Substitutions in a nanobody against an Exiguobacterium acetyltransferase

The target is a GCN5-related N-acetyltransferase from Exiguobacterium: MGTIFLRPYQLSDAEQLLELNVKNQLHFEYWMPVKPQANAYTLTKQQERIEQMMENSLSDRSYAFGVFLTENNQLIGDVSAVFVERFPAETCMIGYQLDREHNGKGIMAEAVRQAARILFETHQFHRLRAEVMPENIGSIRVLEKVGFRREGLAKKSLYINGAWEDFILFALLKEEFLFD

The starting nanobody, numbered sequentially along the chain: EVQLVESGGGLVQPGGSLRLSCAASGRTSYIQEMAWFRQAPGQEREFVAGIRLSDGSTLYADSVRGRFTNSRDNSKNTLYLQMNSLRAEDTAVYYCAADLLLRNVFNLGFWWEIYWGQGTLVTVSS

Predicted complex (target, then binder):
Amino acid sequence: MGTIFLRPYQLSDAEQLLELNVKNQLHFEYWMPVKPQANAYTLTKQQERIEQMMENSLSDRSYAFGVFLTENNQLIGDVSAVFVERFPAETCMIGYQLDREHNGKGIMAEAVRQAARILFETHQFHRLRAEVMPENIGSIRVLEKVGFRREGLAKKSLYINGAWEDFILFALLKEEFLFD
Amino acid sequence: EVQLVESGGGLVQPGGSLRLSCAASGRTSYIQEMAWFRQAPGQEREFVAGIRLSDGSTLYADSVRGRFTNSRDNSKNTLYLQMNSLRAEDTAVYYCAADLLLRNVFNLGFWWEIYWGQGTLVTVSS
């Protein structure tokens, strides 16, 4: 039994999702080029977000997995697959976040690995991609531990906090993924 | 901030047609999908039609499939709903919604955010 498990969000998760987002609000928002709405931190808004994530999954537009502690079912983060492109690409982009108190324990690498297995096996993607700012050493390490390869650098590709920022381009192919 | 303004509602006879418009303004670059929802008195808001902005793919509720057509004008950030063969049960306030994918570019988190318009009333009555 692993330390964490992943599953899609359910409406019953709305209170925990609110708690996660409120607890981490300043940390998460600092690097968002576009901030959430002023009323984003309400239970109703979390329910709306979960309903949208559920609808998007049913229509193959995106996937989102809550990251839960096995011992108490506490929601501590998520892994998302967005920008789904089917034939001829069969590709999506991975994003992830973790409660700040659970950083640095190898949890996110395990979560990303579990999500990759689901995306490759259940959802039949050929390729997963990610984009990371060079300064985010922690995320770079997570991606490399899972087996993602650097494919390039998107120079000054996004404006945030007064500057155009570079992003390192990562990818992982199904054939490269080490299944248990 | 994103603002959505609906227009085109009104009174129409059964079998008639209407075209609704939804103009999006503000920080529209992060809009991923736009959709129409409707709410009749005493009922929950229900999905009607959606369009994915990246490739133009559309999705329709079963109750409107074949009668309603969703489309958009990229140059004006405007979503249209052409409603044909209208029925009494189509009477509702129609809302435009925009689903934005916000991103934390350092921690790689994604945040789905839904913006709603104020609604436009469609009444189908003889």
């Amino acid at each position: 039994m692993g330390t964490i498990f992943l599953r899609p969000y359910q409406l019953s998760d709305a209170e925990q999702l609110l708690e996660l987002n409120v607890k981490n609000q300043l940390h998460f928002e600092y690097w968002m080029p576009v901030k959430p709405q002023a009323n984003a931190y309400t239970l109703t808004k979390q329910q709306e977000r979960i309903e949208q994530m559920m609808e998007n999954s049913l229509s193959d537009r995106s996937y989102a997995f809550g990251v839960f502690l096995t011992e108490n079912n506490q929601l501590i983060g998520d892994v998302s697959a967005v920008f789904v492109e089917r034939f001829p690409a069969e590709t999506c982009m991975i994003g992830y976040q973790l409660d700040r108190e659970h950083n640095g324990k190898g949890i996110m690498a395990e979560a990303v690995r579990q999500a990759a297995r689901i995306l490759f096996e259940t959802h039949q993607f050929h390729r997963l991609r990610a984009e990371v700012m060079p300064e985010n050493i922690g995320s770079i390490r997570v991606l490399e531990k899972v087996g993602f390869r650097r494919e390039g650098l998107a120079k000054k590709s996004l404006y945030i906090n007064g500057a155009w920022e570079d992003f390192i381009l990562f990818a992982l192919l199904k054939e490269e993924f080490l299944f248990d | 901030e994103v603002q959505l303004v609906e227009s085109g509602g009104g009174l129409v006879q059964p079998g008639g047609s209407l075209r609704l418009s939804c103009a999006a303004s503000g920080r529209t670059s992060y809009i991923q999908e736009m959709a129409w929802f409707r709410q009749a008195p005493g009922q929950e808001r229900e999905f009607v039609a959606g369009i994915r902005l990246s490739d133009g793919s559309t999705l329709y509720a079963d109750s409107v499939r074949g009668r309603f057509t969703n489309s958009r004008d990229n140059s004006k950030n405007t979503l249209y709903l052409q409603m044909n063969s209208l029925r009494a049960e189509d009477t509702a306030v129609y809302y435009c919604a925009a689903d934005l994918l916000l991103r934390n570019v350092f921690n790689l988190g994604f945040w789905w955010e839904i913006y709603w318009g104020q609604g436009t009333l469609v009444t189908v009555s003889s």

All structures and effects on binding described here are computed predictions, not laboratory measurements.

The first design combines L102I, N104Q and F110V in the nanobody's CDR3, and it ranks far lower than the start. Originally, Leu102 rests against target Met32, Val34 and Pro36, Asn104 hydrogen-bonds to the backbone of target Phe28, and Phe110 covers target strand residues including Val82 and Met93. The model cannot place the variant reliably, and no single substitution can be blamed. The start remains the working design.

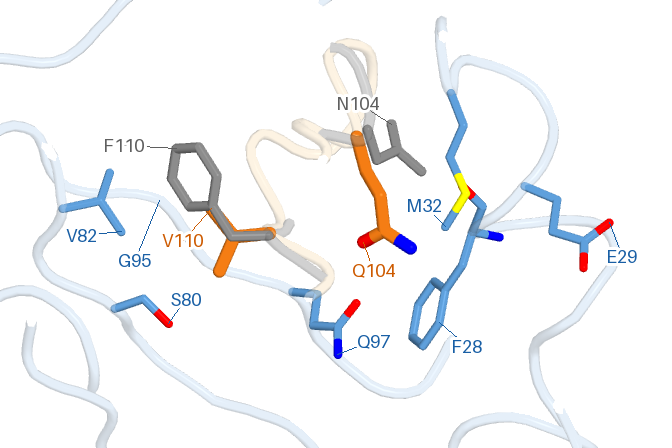
N104Q and F110V near target Phe28, Met32 and Val82, with old side chains gray, new ones orange and target residues blue. Here and below, any dashes link polar atoms that lie close in one sampled model; the text goes by what most predictions agree on, which may be fewer bonds.

With I114R in CDR3, the nanobody ranks higher. Like isoleucine, arginine lies along the target helix at Glu48 and Gln52, but its charged tip also forms a salt bridge with Glu55, and its backbone gains a hydrogen bond to Lys45. Binder Trp116 also bonds to Glu48. A long, positive side chain seems to suit this acidic helix face, and this becomes the working design.

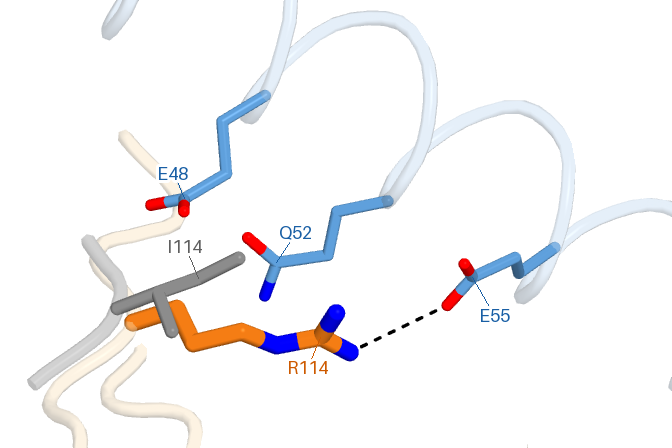
I114R beside target Glu48, Gln52 and Glu55.

F106R, also in CDR3, leaves the ranking about the same. Arginine keeps phenylalanine's contact with target Trp31 and its backbone hydrogen bond to Asn136, although it no longer nestles against that residue. The aromatic ring appears dispensable, but the substitution is not kept.

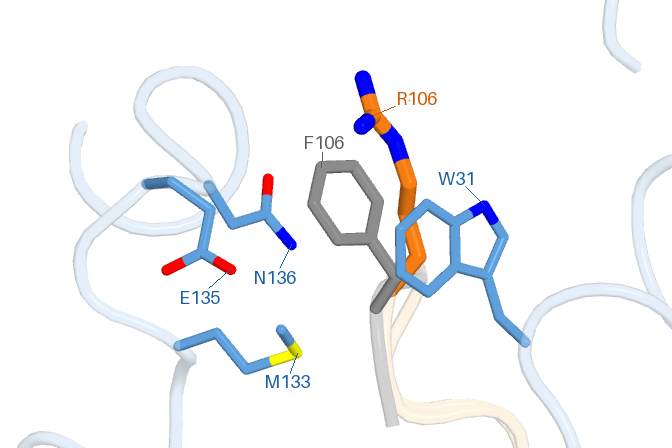
F106R among target Trp31, Met133, Glu135 and Asn136.

E113L makes the nanobody far less likely to bind, by the model. Glu113, in CDR3, sits against a target loop at Pro36 and hydrogen-bonds to both the side chain and backbone of Gln37. Leucine's side chain cannot make those bonds, which may explain why no dependable complex emerges.

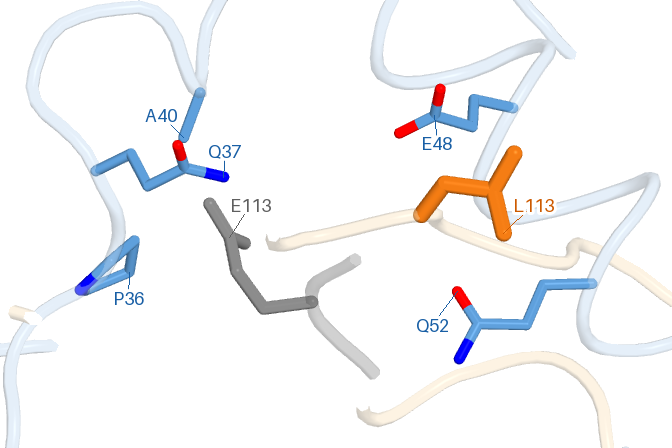
E113L laid onto the earlier pose, near target Pro36 and Gln37.

The next design carries R27F in CDR1, R52E in CDR2 and E113W, and ranks far lower. In the working design, Arg27 touches target Val34, and Arg52 sits against the like-charged target Arg61. Glutamate might seem a better neighbor for Arg61, but the variant's placement is too uncertain to tell. Losing Glu113 is a plausible cause, given the leucine result, though the other substitutions may contribute.

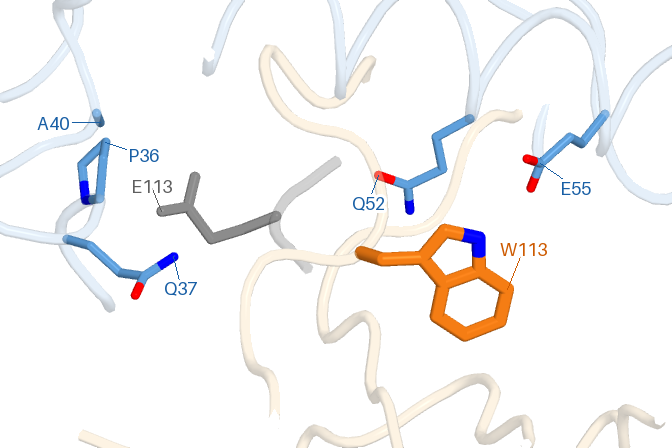
E113W laid onto the earlier pose, near target Pro36, Gln37 and Gln52.

R103K in CDR3 ranks level with the working design. Arginine's salt bridge to target Glu131 gives way to a glancing contact from lysine. That bridge evidently contributes little to the prediction, and Arg103 stays for now.

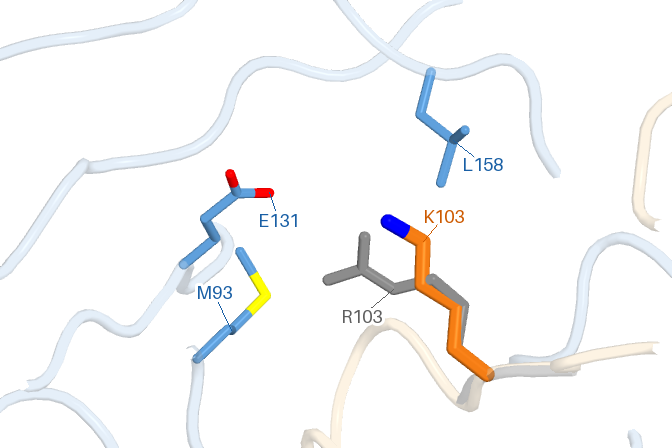
R103K near target Met93, Glu131 and Leu158.

With E113N, the design ranks lower. Asparagine still hydrogen-bonds to target Gln37, but loses the bond to its backbone and the contact with Pro36. Binder Arg114 also loses its bond to Gln37. A shorter, neutral polar group seems to replace glutamate only in part.

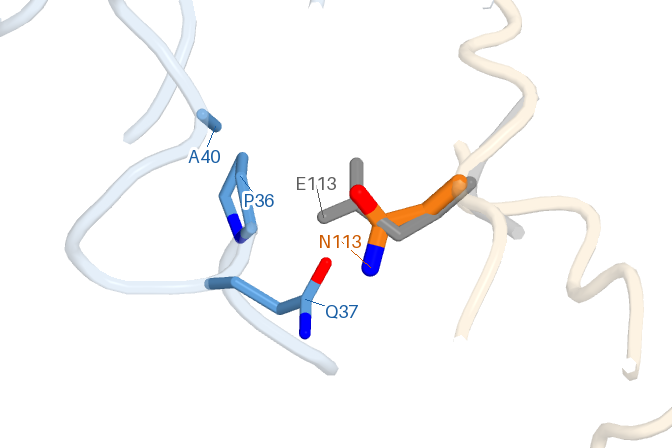
E113N beside target Pro36, Gln37 and Ala40.

L102T makes no clear difference to the ranking. Leucine fits against target Met32, Val34 and Pro36, whereas the smaller threonine only grazes this loop. New contacts elsewhere, such as binder Tyr30 against target Pro33, may compensate. The working design keeps leucine.

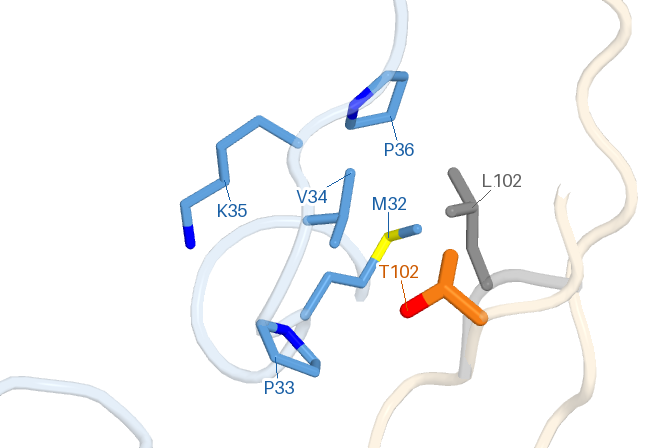
L102T along the target loop from Met32 to Pro36.

By the model, W111P in CDR3 is far less likely to bind. Trp111 fills a space lined by target Asn21, Met32, Pro36, Tyr41 and Arg49, and the proline variant finds no convincing position. Proline both removes the large ring and restricts the backbone, and either could be responsible.

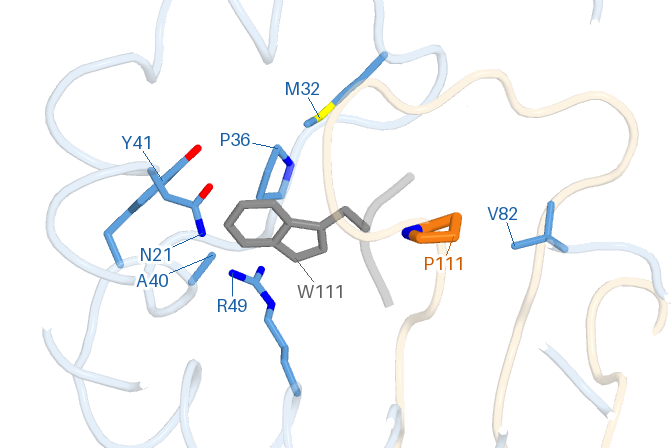
W111P among target Asn21, Met32, Pro36, Tyr41 and Arg49.

Combining G50Y in CDR2 with R103S and N104D gives a design that ranks far lower. Tyr50 reaches target Arg61, where glycine had no steady contact, and Ser103 trades the Glu131 salt bridge for contact with Met32. Asp104 loses asparagine's hold on target Phe28, and binder Val105 loses its backbone pairing with Trp31. This stretch of CDR3 appears dislodged, though the responsible substitution is unclear.

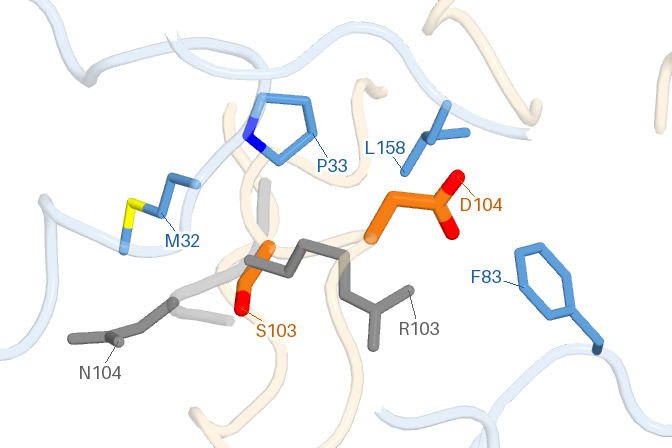
N104D and R103S near target Met32, Pro33 and Leu158, with the old binder laid onto the new pose.

T58S in CDR2, together with N104Y and N107G in CDR3, ranks about the same as the working design. Position 58 makes no lasting contact, and position 107 only brushes the target, before or after. Tyr104 gives up the bond to the target's Phe28 backbone but bonds to His27 and lies against Phe28, Trp31 and Gln97. This looks like an even exchange, and none of the substitutions is carried forward.

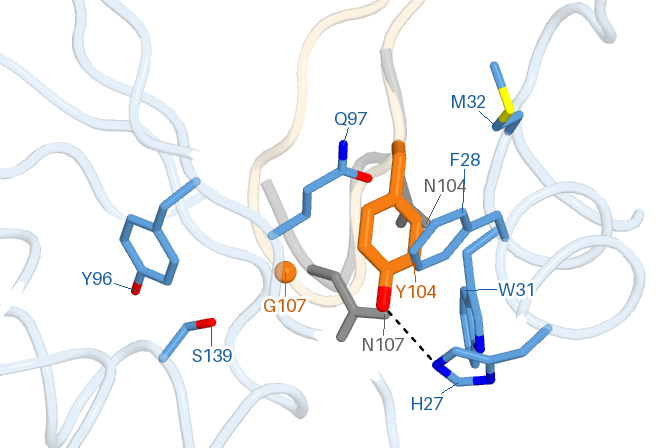
N104Y and N107G near target His27, Phe28, Trp31 and Gln97.

R114G ranks far lower, and the model cannot settle on a complex. Glycine removes both the salt bridge to target Glu55 and the contact with Glu48 and Gln52, while making the backbone more flexible. Since isoleucine supported a complex without that bridge, the loss probably goes beyond charge.

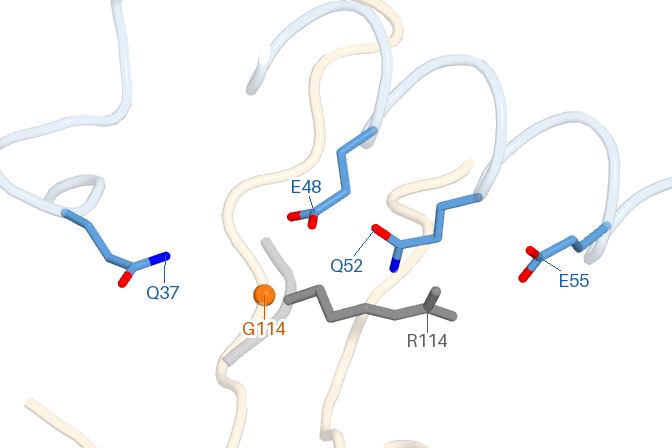
R114G laid onto the earlier pose, near target Gln37, Glu48, Gln52 and Glu55.

A design with R52W, R103K and L108M ranks higher. Trp52 keeps the contact with target Arg61 without arginine's repelling charge, and binder Ser57 gains a hydrogen bond to Arg61 while binder Glu33 loses its salt bridge there. Lys103 pairs with target Glu131. Met108, in CDR3, retains leucine's backbone pairing with target Tyr96 and its contact with Val132. R103K alone changed little, so the other substitutions are likelier sources of the gain, but they cannot be separated. All three enter the working design.

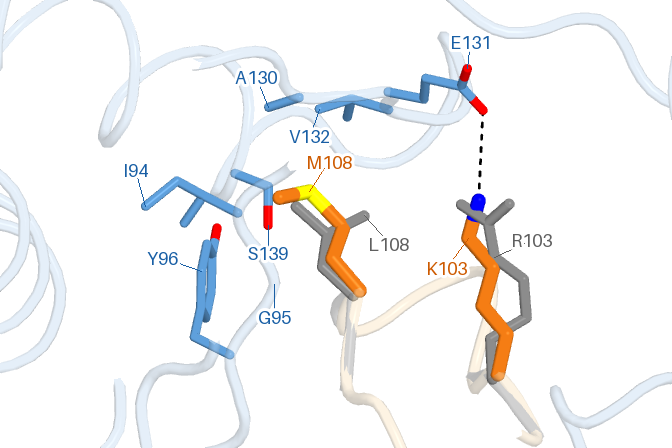
L108M and R103K near target Tyr96, Glu131 and Val132.

The ranking holds steady with Y115N in CDR3. Tyrosine leans on target Gln37, and asparagine hydrogen-bonds to it instead, while binder Glu113 and Arg114 each lose a bond to that residue. The changes may cancel out, and tyrosine stays.

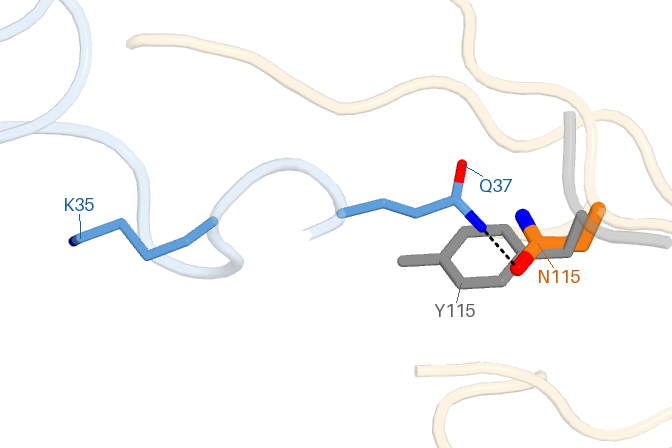
Y115N beside target Lys35 and Gln37.

E33K in CDR1 is more likely to bind, by the model. Glu33, no longer paired with target Arg61, only skims Asn56, whereas lysine forms a salt bridge with target Glu55. Binder Trp52 also gains contact with Asn56. Reversing the charge seems to suit this acidic spot, even with binder Asp99 now close to Glu55, and Lys33 joins the working design.

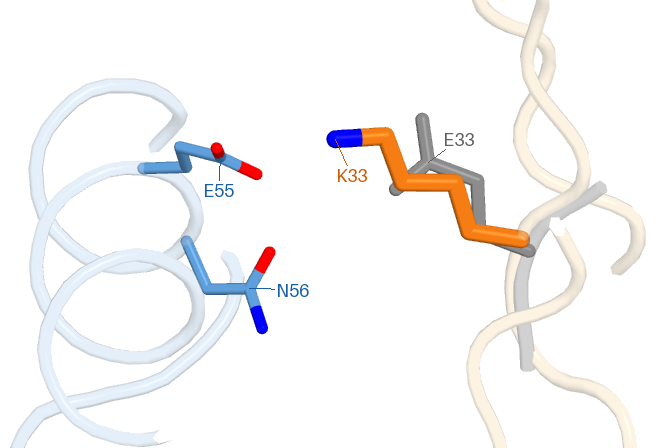
E33K near target Glu55 and Asn56.

W52N ranks lower. Tryptophan spans target Asn56 and Arg61, while asparagine reaches only Arg61. Both are neutral, so the difference probably reflects the ring's broader surface. Trp52 is retained.

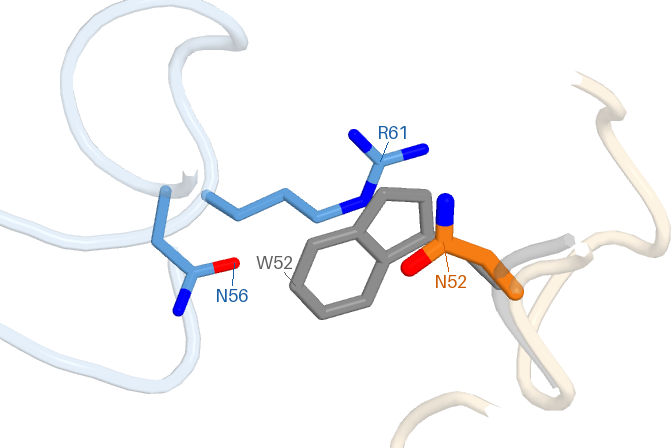
W52N near target Asn56 and Arg61.

The best design overall carries E33K, R52W, R103K, L108M and I114R. It ranks far higher than the start and has a confidently predicted interface.

Its sequence is: EVQLVESGGGLVQPGGSLRLSCAASGRTSYIQKMAWFRQAPGQEREFVAGIWLSDGSTLYADSVRGRFTNSRDNSKNTLYLQMNSLRAEDTAVYYCAADLLLKNVFNMGFWWERYWGQGTLVTVSS

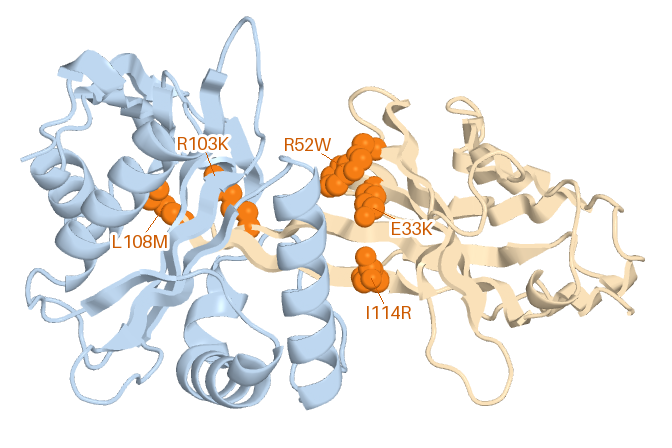
The final complex, with the target pale blue, the binder pale orange and side chains that differ from the start as orange spheres.

Against this target, the predictions favor an interface carried mainly by CDR3. They favor tryptophan at binder position 111, between target Met32, Pro36 and Tyr41, and glutamate at 113, bonding to Gln37. Long, positive side chains at 114 and 33 complement target Glu55, and a large, neutral ring at 52 covers Asn56 and Arg61. The final model also pairs the backbones of binder Val105 and Met108 with target Trp31 and Tyr96, and sets binder Phe110 against Val82 and Met93, although none of these positions was varied alone.

Binder positions 102, 103, 106 and 115 tolerate the single substitutions tried, with no predicted gain. The predictions argue against proline at 111, glycine at 114, asparagine at 52, and hydrophobic or shorter replacements for Glu113.